The target is an unannotated protein from Actinomycetota, possibly a single domain of it.

Target sequence: MRAVGIDLGSKRIGVSTSDASGTLASPHSVIQRGGARSADHDAIKLVVDEYEAEVVVVGLPVSMNGQMLQAAQLVLTEVDQISQVVGVPVVTFDERKSTVTADHLLMQNELNAHERRKIIDKVAAAVILQGWLDRRKEQMAQGQTQ

Starting minibinder sequence: SLEEMMLRETIPALIIIARNVFQALGGNKEAEDILQKIANEDIKDSKIKINKLASLIIKYGGLTIDEILELNSKRLDEDTFNLAAETMYEGQ

This is the structural model for those sequences.
Amino acid sequence: MRAVGIDLGSKRIGVSTSDASGTLASPHSVIQRGGARSADHDAIKLVVDEYEAEVVVVGLPVSMNGQMLQAAQLVLTEVDQISQVVGVPVVTFDERKSTVTADHLLMQNELNAHERRKIIDKVAAAVILQGWLDRRKEQMAQGQTQ
Amino acid sequence: SLEEMMLRETIPALIIIARNVFQALGGNKEAEDILQKIANEDIKDSKIKINKLASLIIKYGGLTIDEILELNSKRLDEDTFNLAAETMYEGQ
Repeated sequence: MRAVGIDLGSKRIGVSTSDASGTLASPHSVIQRGGARSADHDAIKLVVDEYEAEVVVVGLPVSMNGQMLQAAQLVLTEVDQISQVVGVPVVTFDERKSTVTADHLLMQNELNAHERRKIIDKVAAAVILQGWLDRRKEQMAQGQTQ
Repeated sequence: SLEEMMLRETIPALIIIARNVFQALGGNKEAEDILQKIANEDIKDSKIKINKLASLIIKYGGLTIDEILELNSKRLDEDTFNLAAETMYEGQ
């Protein structure tokens, strides 16, 4: 199963792809958000079409914390919008569940962080996709499909 | 124990992170060979293995501990993430 993995950031969208067997995720690209969601979603569609993806997997920031519930609601809204564009199923995969540590990480100060950010974003998308592929493979071995 | 289970879950997460970081940087045969060696080592202490993987990502990937932890947050649950963070801050 060919899949595309997506990390929806506020400034950037990380993109990953799977191999044809749906075993291994690889980092692909970063979409720089230009202010119009339709352009961002058209860029996702181009990757989906080029790779002949059968599914899009979007990371969902889930938490018991109320702020993470708001972030999840924003992601679910954009997932619905992406679903209307890409012509294949769009599913979600749960990310980490704590907001306290996330605030701490966001305060880091790095001179070269901008250039490394592009690598981190597409690796994040690959980490999300790999988690989904691993769970799907385990469920198929147990006679379940998602 | 629960703590040992959480440390053991962190190891595959770091291996996935390392592999994808090196691939995103255009490949690095030396780093990939070291990654495979660490992954195959029979290291009994999971904290030692975690810190070997973190050091590899820092040295060859150029990432900070905080950036590695950000990537871990995409896969690890809260308790496992917090233990991984404690382990890496103490070991690095």

All structures and binding outcomes described here are computed predictions, not measurements.

The first variant carries F81V, in binder helix 5, where F81 has no consistent target contact. Once it is introduced, the predicted interaction weakens greatly, and the starting sequence remains the working design. V81 rests against target S98, a contact that does not explain the loss.

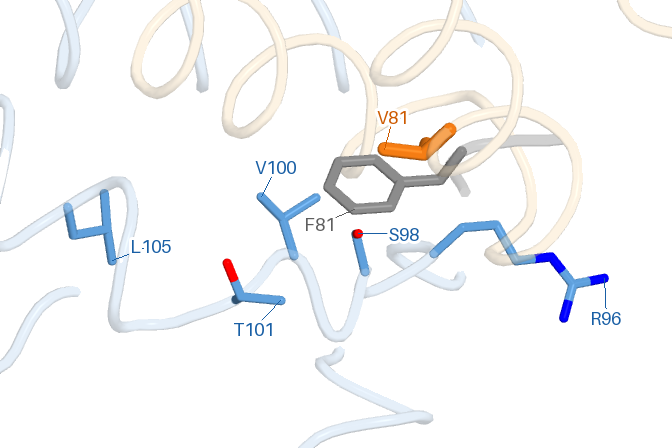
Binder F81V near target S98, T101 and L105, with the old side chain gray, the new one orange and target residues blue. In every panel, a dashed line is a polar contact in that particular model; the text counts only contacts that most of the models share.

In binder helix 4, E70 forms a salt bridge with target R117. Consider E70F, which tends to improve modelled binding and is carried forward. F70 lies against target L105 and I120, suggesting that covering this nonpolar patch is worth more than the charge pair. Elsewhere, binder Y89 gains a hydrogen bond to target H104, while binder S73 loses its backbone bond to target R96.

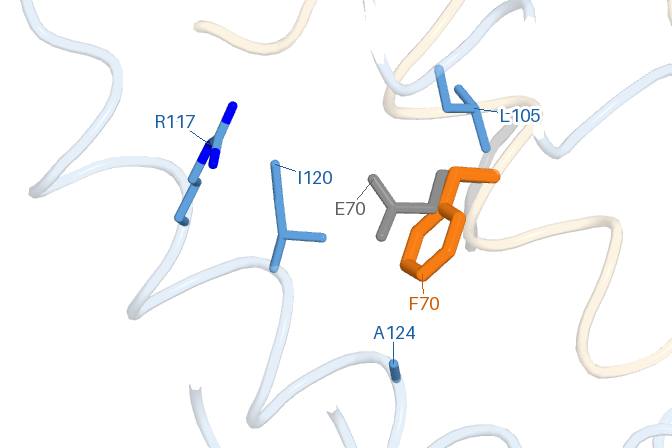
Binder E70F with target L105, R117, I120 and A124.

I16W replaces a helix 1 isoleucine that touches target Q130. It likely makes the binder far looser than the working design and is dropped. The tryptophan cannot be placed reliably; its large ring may not fit the available space.

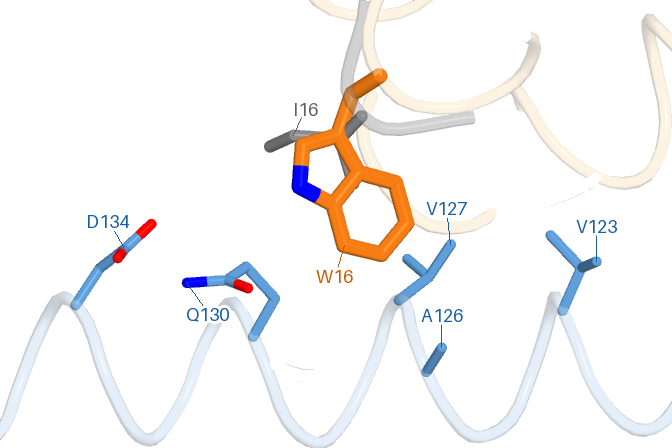
Binder I16W with target V123, V127 and Q130.

L76R alters a binder loop residue that grazes target R96 and K97. Once it is introduced, the computed interaction weakens sharply, so leucine stays. R76 only brushes target R96, and binder S73 loses contact with target T101. Adding a positive charge beside two basic target residues is plausibly unfavorable.

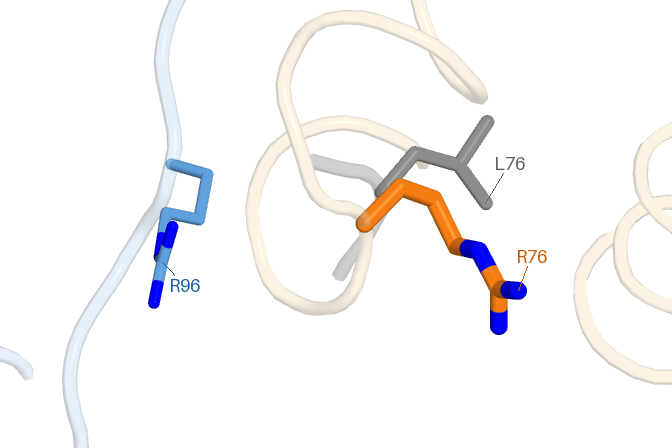
Binder L76R beside target R96.

The adjacent binder residue, D77, also lightly touches target R96 and K97. Consider D77E, which tends to leave predicted binding alone and is not kept. The longer acid settles against target R96, but binder S73 and Y89 lose their contacts with target T101 and H104, perhaps offsetting any gain.

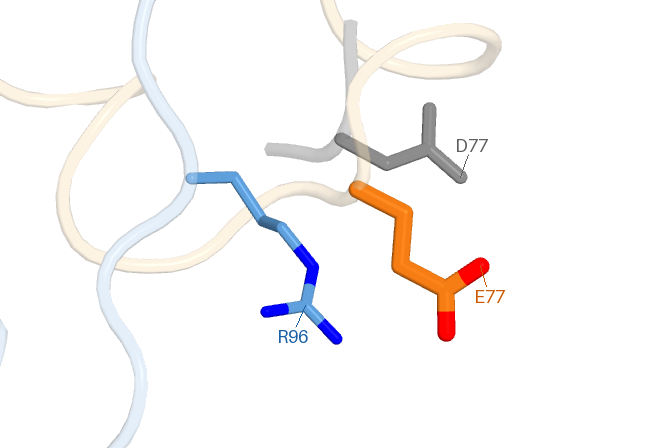
Binder D77E beside target R96.

K74Y replaces a helix 4 lysine that forms salt bridges with target D7 and E95, lies against A124, V127 and I128, and sits near the like-charged K97. The mutation likely makes the binder tighter and joins the working design. Y74 contacts target E95, A124 and I128. Its large neutral ring may fill the site while relieving repulsion from target K97.

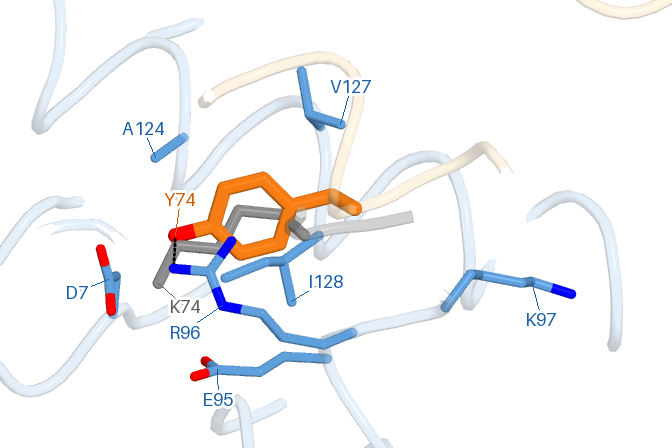
Binder K74Y among target D7, E95, K97, A124 and I128.

In A13L+L25M+K37E, only L25 of the original residues has a steady partner, target I119. With these mutations introduced, the modelled interaction persists essentially unaltered, and the set is not retained. L13 and M25 merely graze target V127 and I119, respectively, and E37 makes no lasting contact. Binder Y74 gains a backbone hydrogen bond to target R96, while binder R75 trades its salt bridge with target D134 for contact with F93.

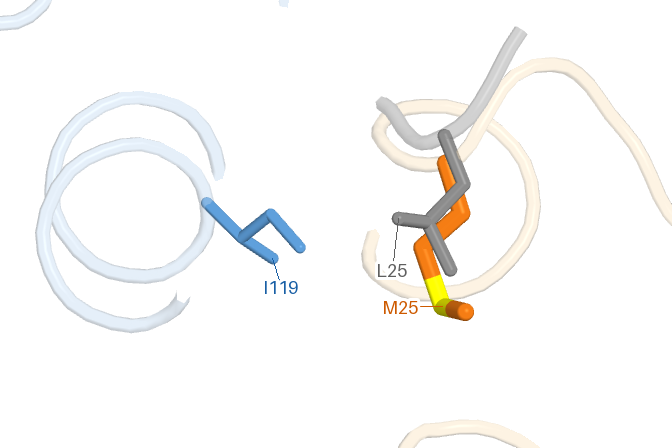
Binder L25M beside target I119.

Binder S73 shares a backbone hydrogen bond with target K97. Consider S73E, which tends to worsen predicted binding and is discarded. E73 touches target K97, S98 and T101, hydrogen bonding to T101 and the S98 backbone. Binder F81 meanwhile loses contact with target S98, so the glutamate may disturb neighboring packing despite its added bonds.

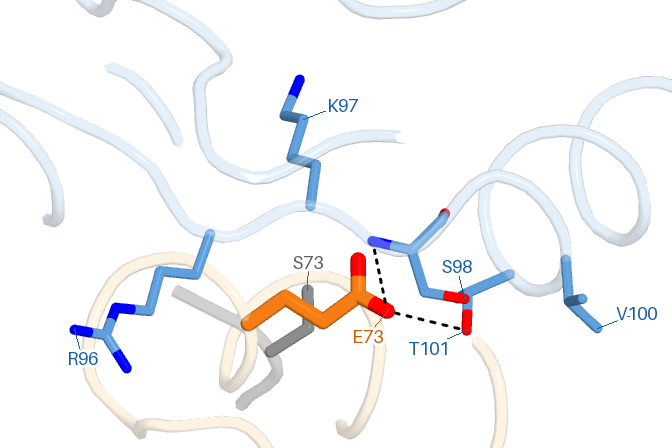
Binder S73E with target K97, S98 and T101.

Y74E+L76I+D77S removes the ring lying against target E95, A124 and I128 and changes two loop residues that lack steady contacts. It likely yields a looser binder, so the working design stands. E74 forms a salt bridge with target K97 but approaches the like-charged E95; I76 has no regular partner, and S77 skims target M64. Lost packing and repulsion at position 74 are plausible causes, although the mutations are not tested separately.

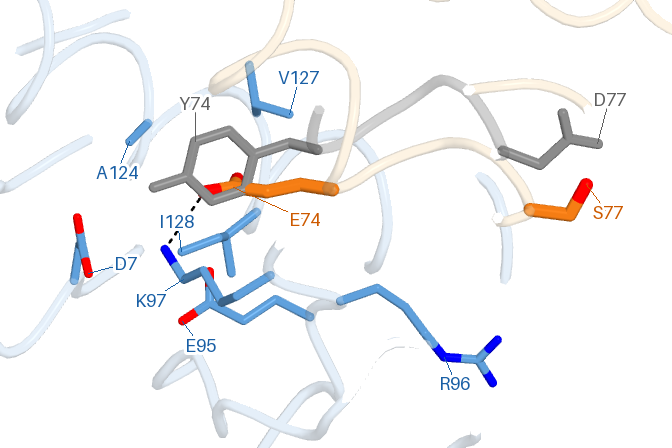
Binder Y74E+D77S with target E95, R96, K97, A124 and I128.

Y89K changes a helix 5 residue that no longer contacts the target consistently. Once it is introduced, the predicted interaction stays about the same, and tyrosine is retained. K89 finds no stable partner either, which probably accounts for the tolerance.

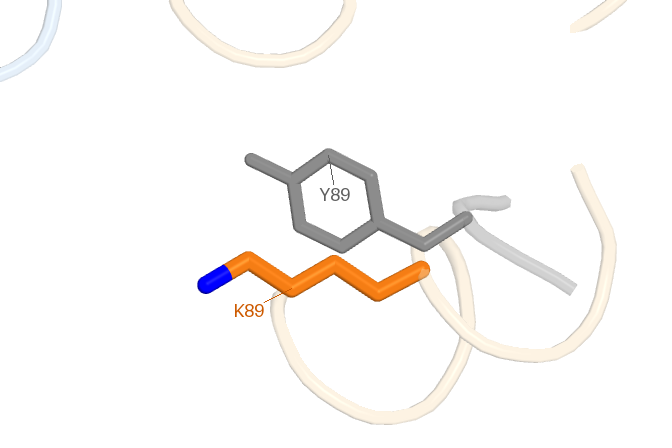
Binder Y89K, with no target residue close enough to be drawn.

Binder Y74 still rests on target E95, A124 and I128. Consider Y74H, which tends to worsen computed binding and is not adopted. H74 keeps those partners and hydrogen bonds to target E95, while binder A24 loses contact with target I119. The smaller, more polar ring may fill the site less well than tyrosine.

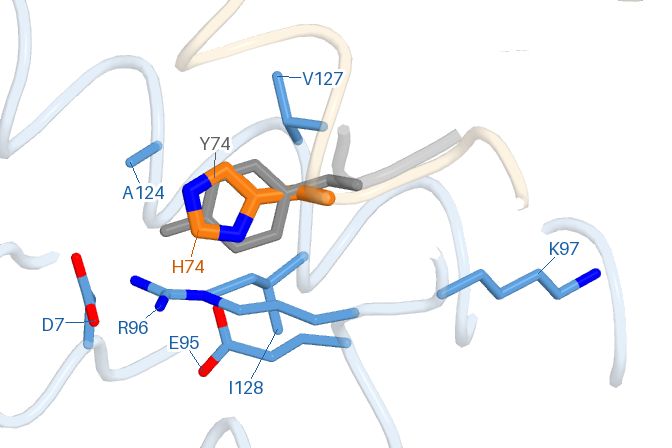
Binder Y74H among target D7, E95, K97, A124 and I128.

I16T+A24G+E78N alters three interface residues: I16 touches target Q130, A24 meets target P27, I119 and K122, and E78 hydrogen bonds to target T99. The combination likely makes the binder much looser and is rejected. T16 keeps its partner and N78 bonds to target S98 and T99, but G24 scarcely reaches its former neighbors. Glycine removes a packing methyl group and can destabilize a helix, though the loss cannot be assigned to it alone.

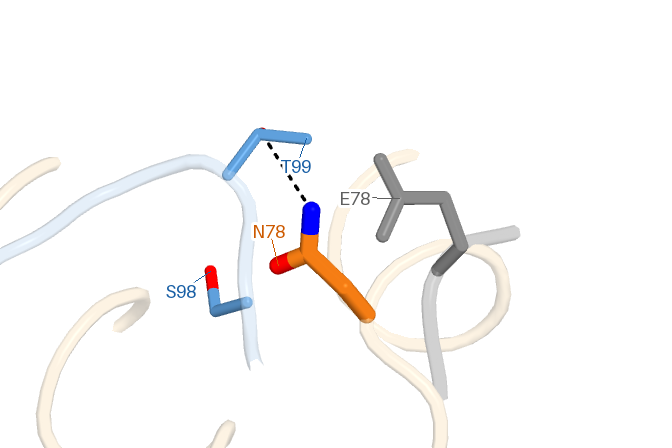
Binder E78N with target S98 and T99.

F81L replaces a phenylalanine that now leans on target S98. After this change, the modelled interaction is largely unaltered, and F81 stays. L81 contacts target T101, while binder E78 picks up target S98. Leucine is larger and more helix-friendly than valine, which may explain why it is tolerated better, although the two are tested in different backgrounds.

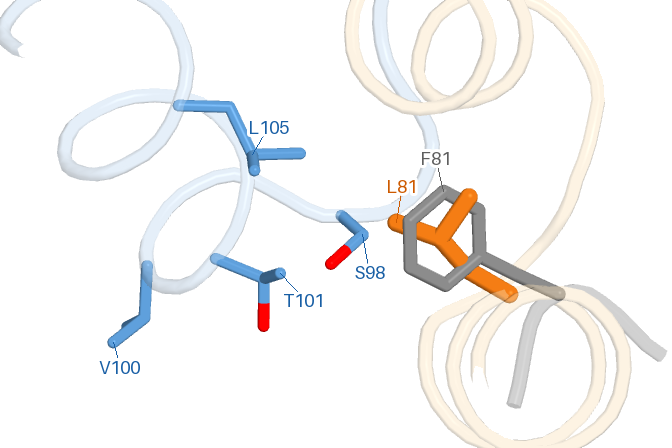
Binder F81L with target S98, V100, T101 and L105.

Binder M5 and A13 in helix 1 and I34 in helix 2 have no steady target contacts. Consider M5R+A13L+I34E, which tends to improve predicted binding and becomes part of the working design. L13 grazes target V127, while R5 and E34 remain without partners. Binder Y74 gains a backbone bond to target R96, and binder R75 shifts from target D134 to F93. Both shifts also accompany the earlier, neutral variant containing A13L, so the contacts do not explain the gain, and no single mutation can be credited.

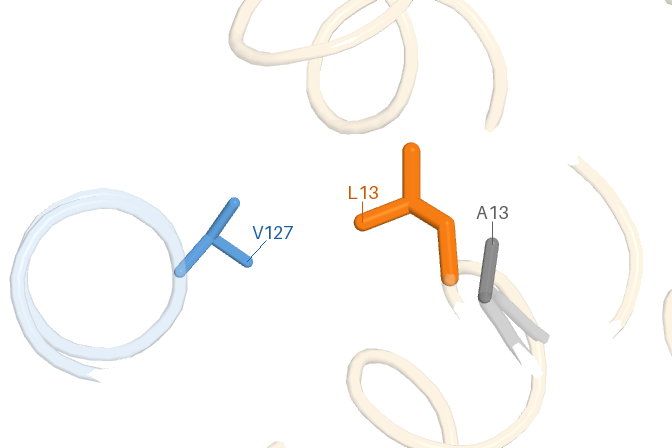
Binder A13L beside target V127.

In R8K+Q23I+F70E, the original R8 has no regular partner, Q23 touches target P27, and F70 covers target A102, L106 and I120. The variant is likely a looser binder than the working design and is set aside. K8 remains unengaged, I23 still meets target P27, and E70 regains the salt bridge with target R117. Given the earlier result for E70F alone, losing the ring is the most plausible cause.

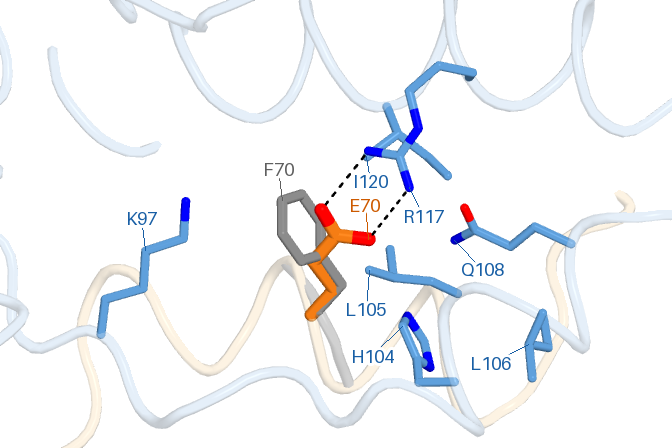
Binder F70E with target L105, L106, R117 and I120.

L71K+D77E+F81I changes L71, which sits on target I120, V123 and A124; D77, which brushes target R96; and F81, now against target T101 and L105. Once these are introduced, the predicted interaction weakens greatly, and none is kept. No reliable bound arrangement emerges. A lysine charge on a nonpolar surface could be responsible, as could an isoleucine at position 81, which is β-branched like valine.

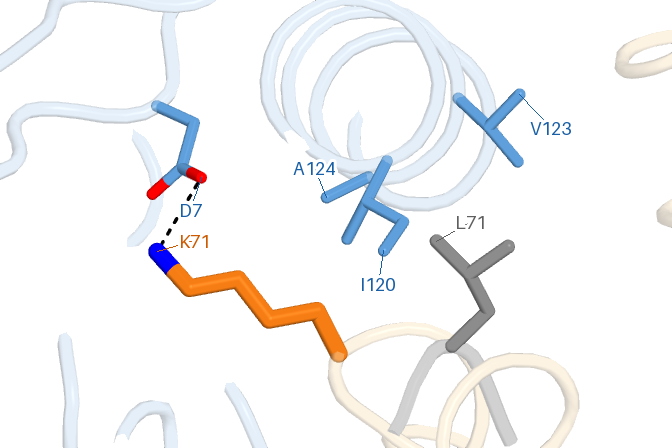
Binder L71K with target D7, I120, V123 and A124.

Binder A24 touches target P27 and I119, binder E67 contacts target I120 and forms a salt bridge with R116, and binder L71 covers target I120, V123 and A124. Consider A24Y+E67Q+L71M, which tends to worsen modelled binding severely and is discarded. The binder's placement is too uncertain to assign new contacts. Crowding at position 24, a lost charge pair and altered packing at position 71 could each contribute.

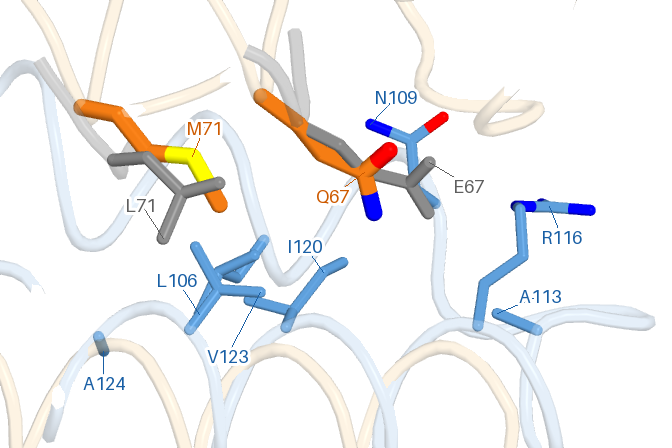
Binder E67Q+L71M laid onto the working design's pose, with target R116, I120, V123 and A124.

V21T+L25E+D66T replaces residues that rest on target V123, I119 and L105, respectively. It likely makes the binder far looser, and the working design is unchanged. The prediction does not settle on a dependable binding geometry. Polar groups at positions 21 and 25 probably suit their nonpolar partners poorly, but the individual effects are unresolved.

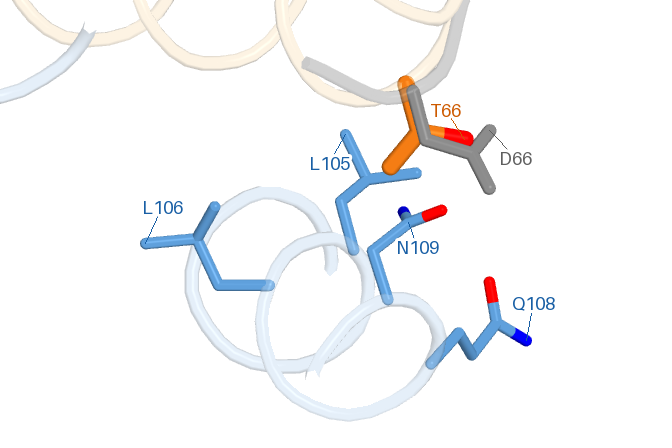
Binder D66T laid onto the working design's pose, with target L105, L106, Q108 and N109.

The best design overall carries M5R+A13L+I34E+E70F+K74Y. It is predicted to bind far better than the starting design, and its interface is modelled with confidence.

Final sequence: SLEERMLRETIPLLIIIARNVFQALGGNKEAEDELQKIANEDIKDSKIKINKLASLIIKYGGLTIDEILFLNSYRLDEDTFNLAAETMYEGQ

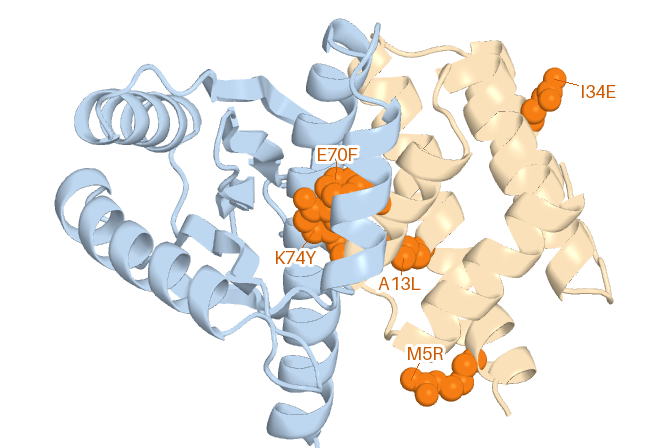
The final complex, with the target pale blue, the binder pale orange and side chains that differ from the start as orange spheres.

The predictions favor a binder that covers the target's nonpolar helical surface using helices 1 and 4. The clearest preferences are for aromatic residues in helix 4. Phenylalanine at binder position 70 covers target A102, L106 and I120. Tyrosine at position 74 lies against target E95, A124 and I128 and, in the final model, hydrogen bonds to target D7, K97 and the R96 backbone; it is preferred over both lysine and histidine.

Around these, the models favor keeping nonpolar binder V21, L25 and L71 against target I119, I120, V123 and A124, and a small alanine at binder position 24 beside target P27, although this evidence comes from combined mutations. Isoleucine suits binder position 16, and phenylalanine or leucine suits position 81. Polar contacts persist from binder R19 to target A25 and Q130, and from binder E67 to target R116.

The predictions disfavor tryptophan at binder position 16, glutamate at 70 or 73, arginine at 76 and valine at 81. Less certainly, they disfavor charges at 25 and 71 and glutamate at 74. On this target, an added salt bridge or hydrogen bond does not by itself promise better predicted binding, particularly when it comes at the expense of nonpolar packing.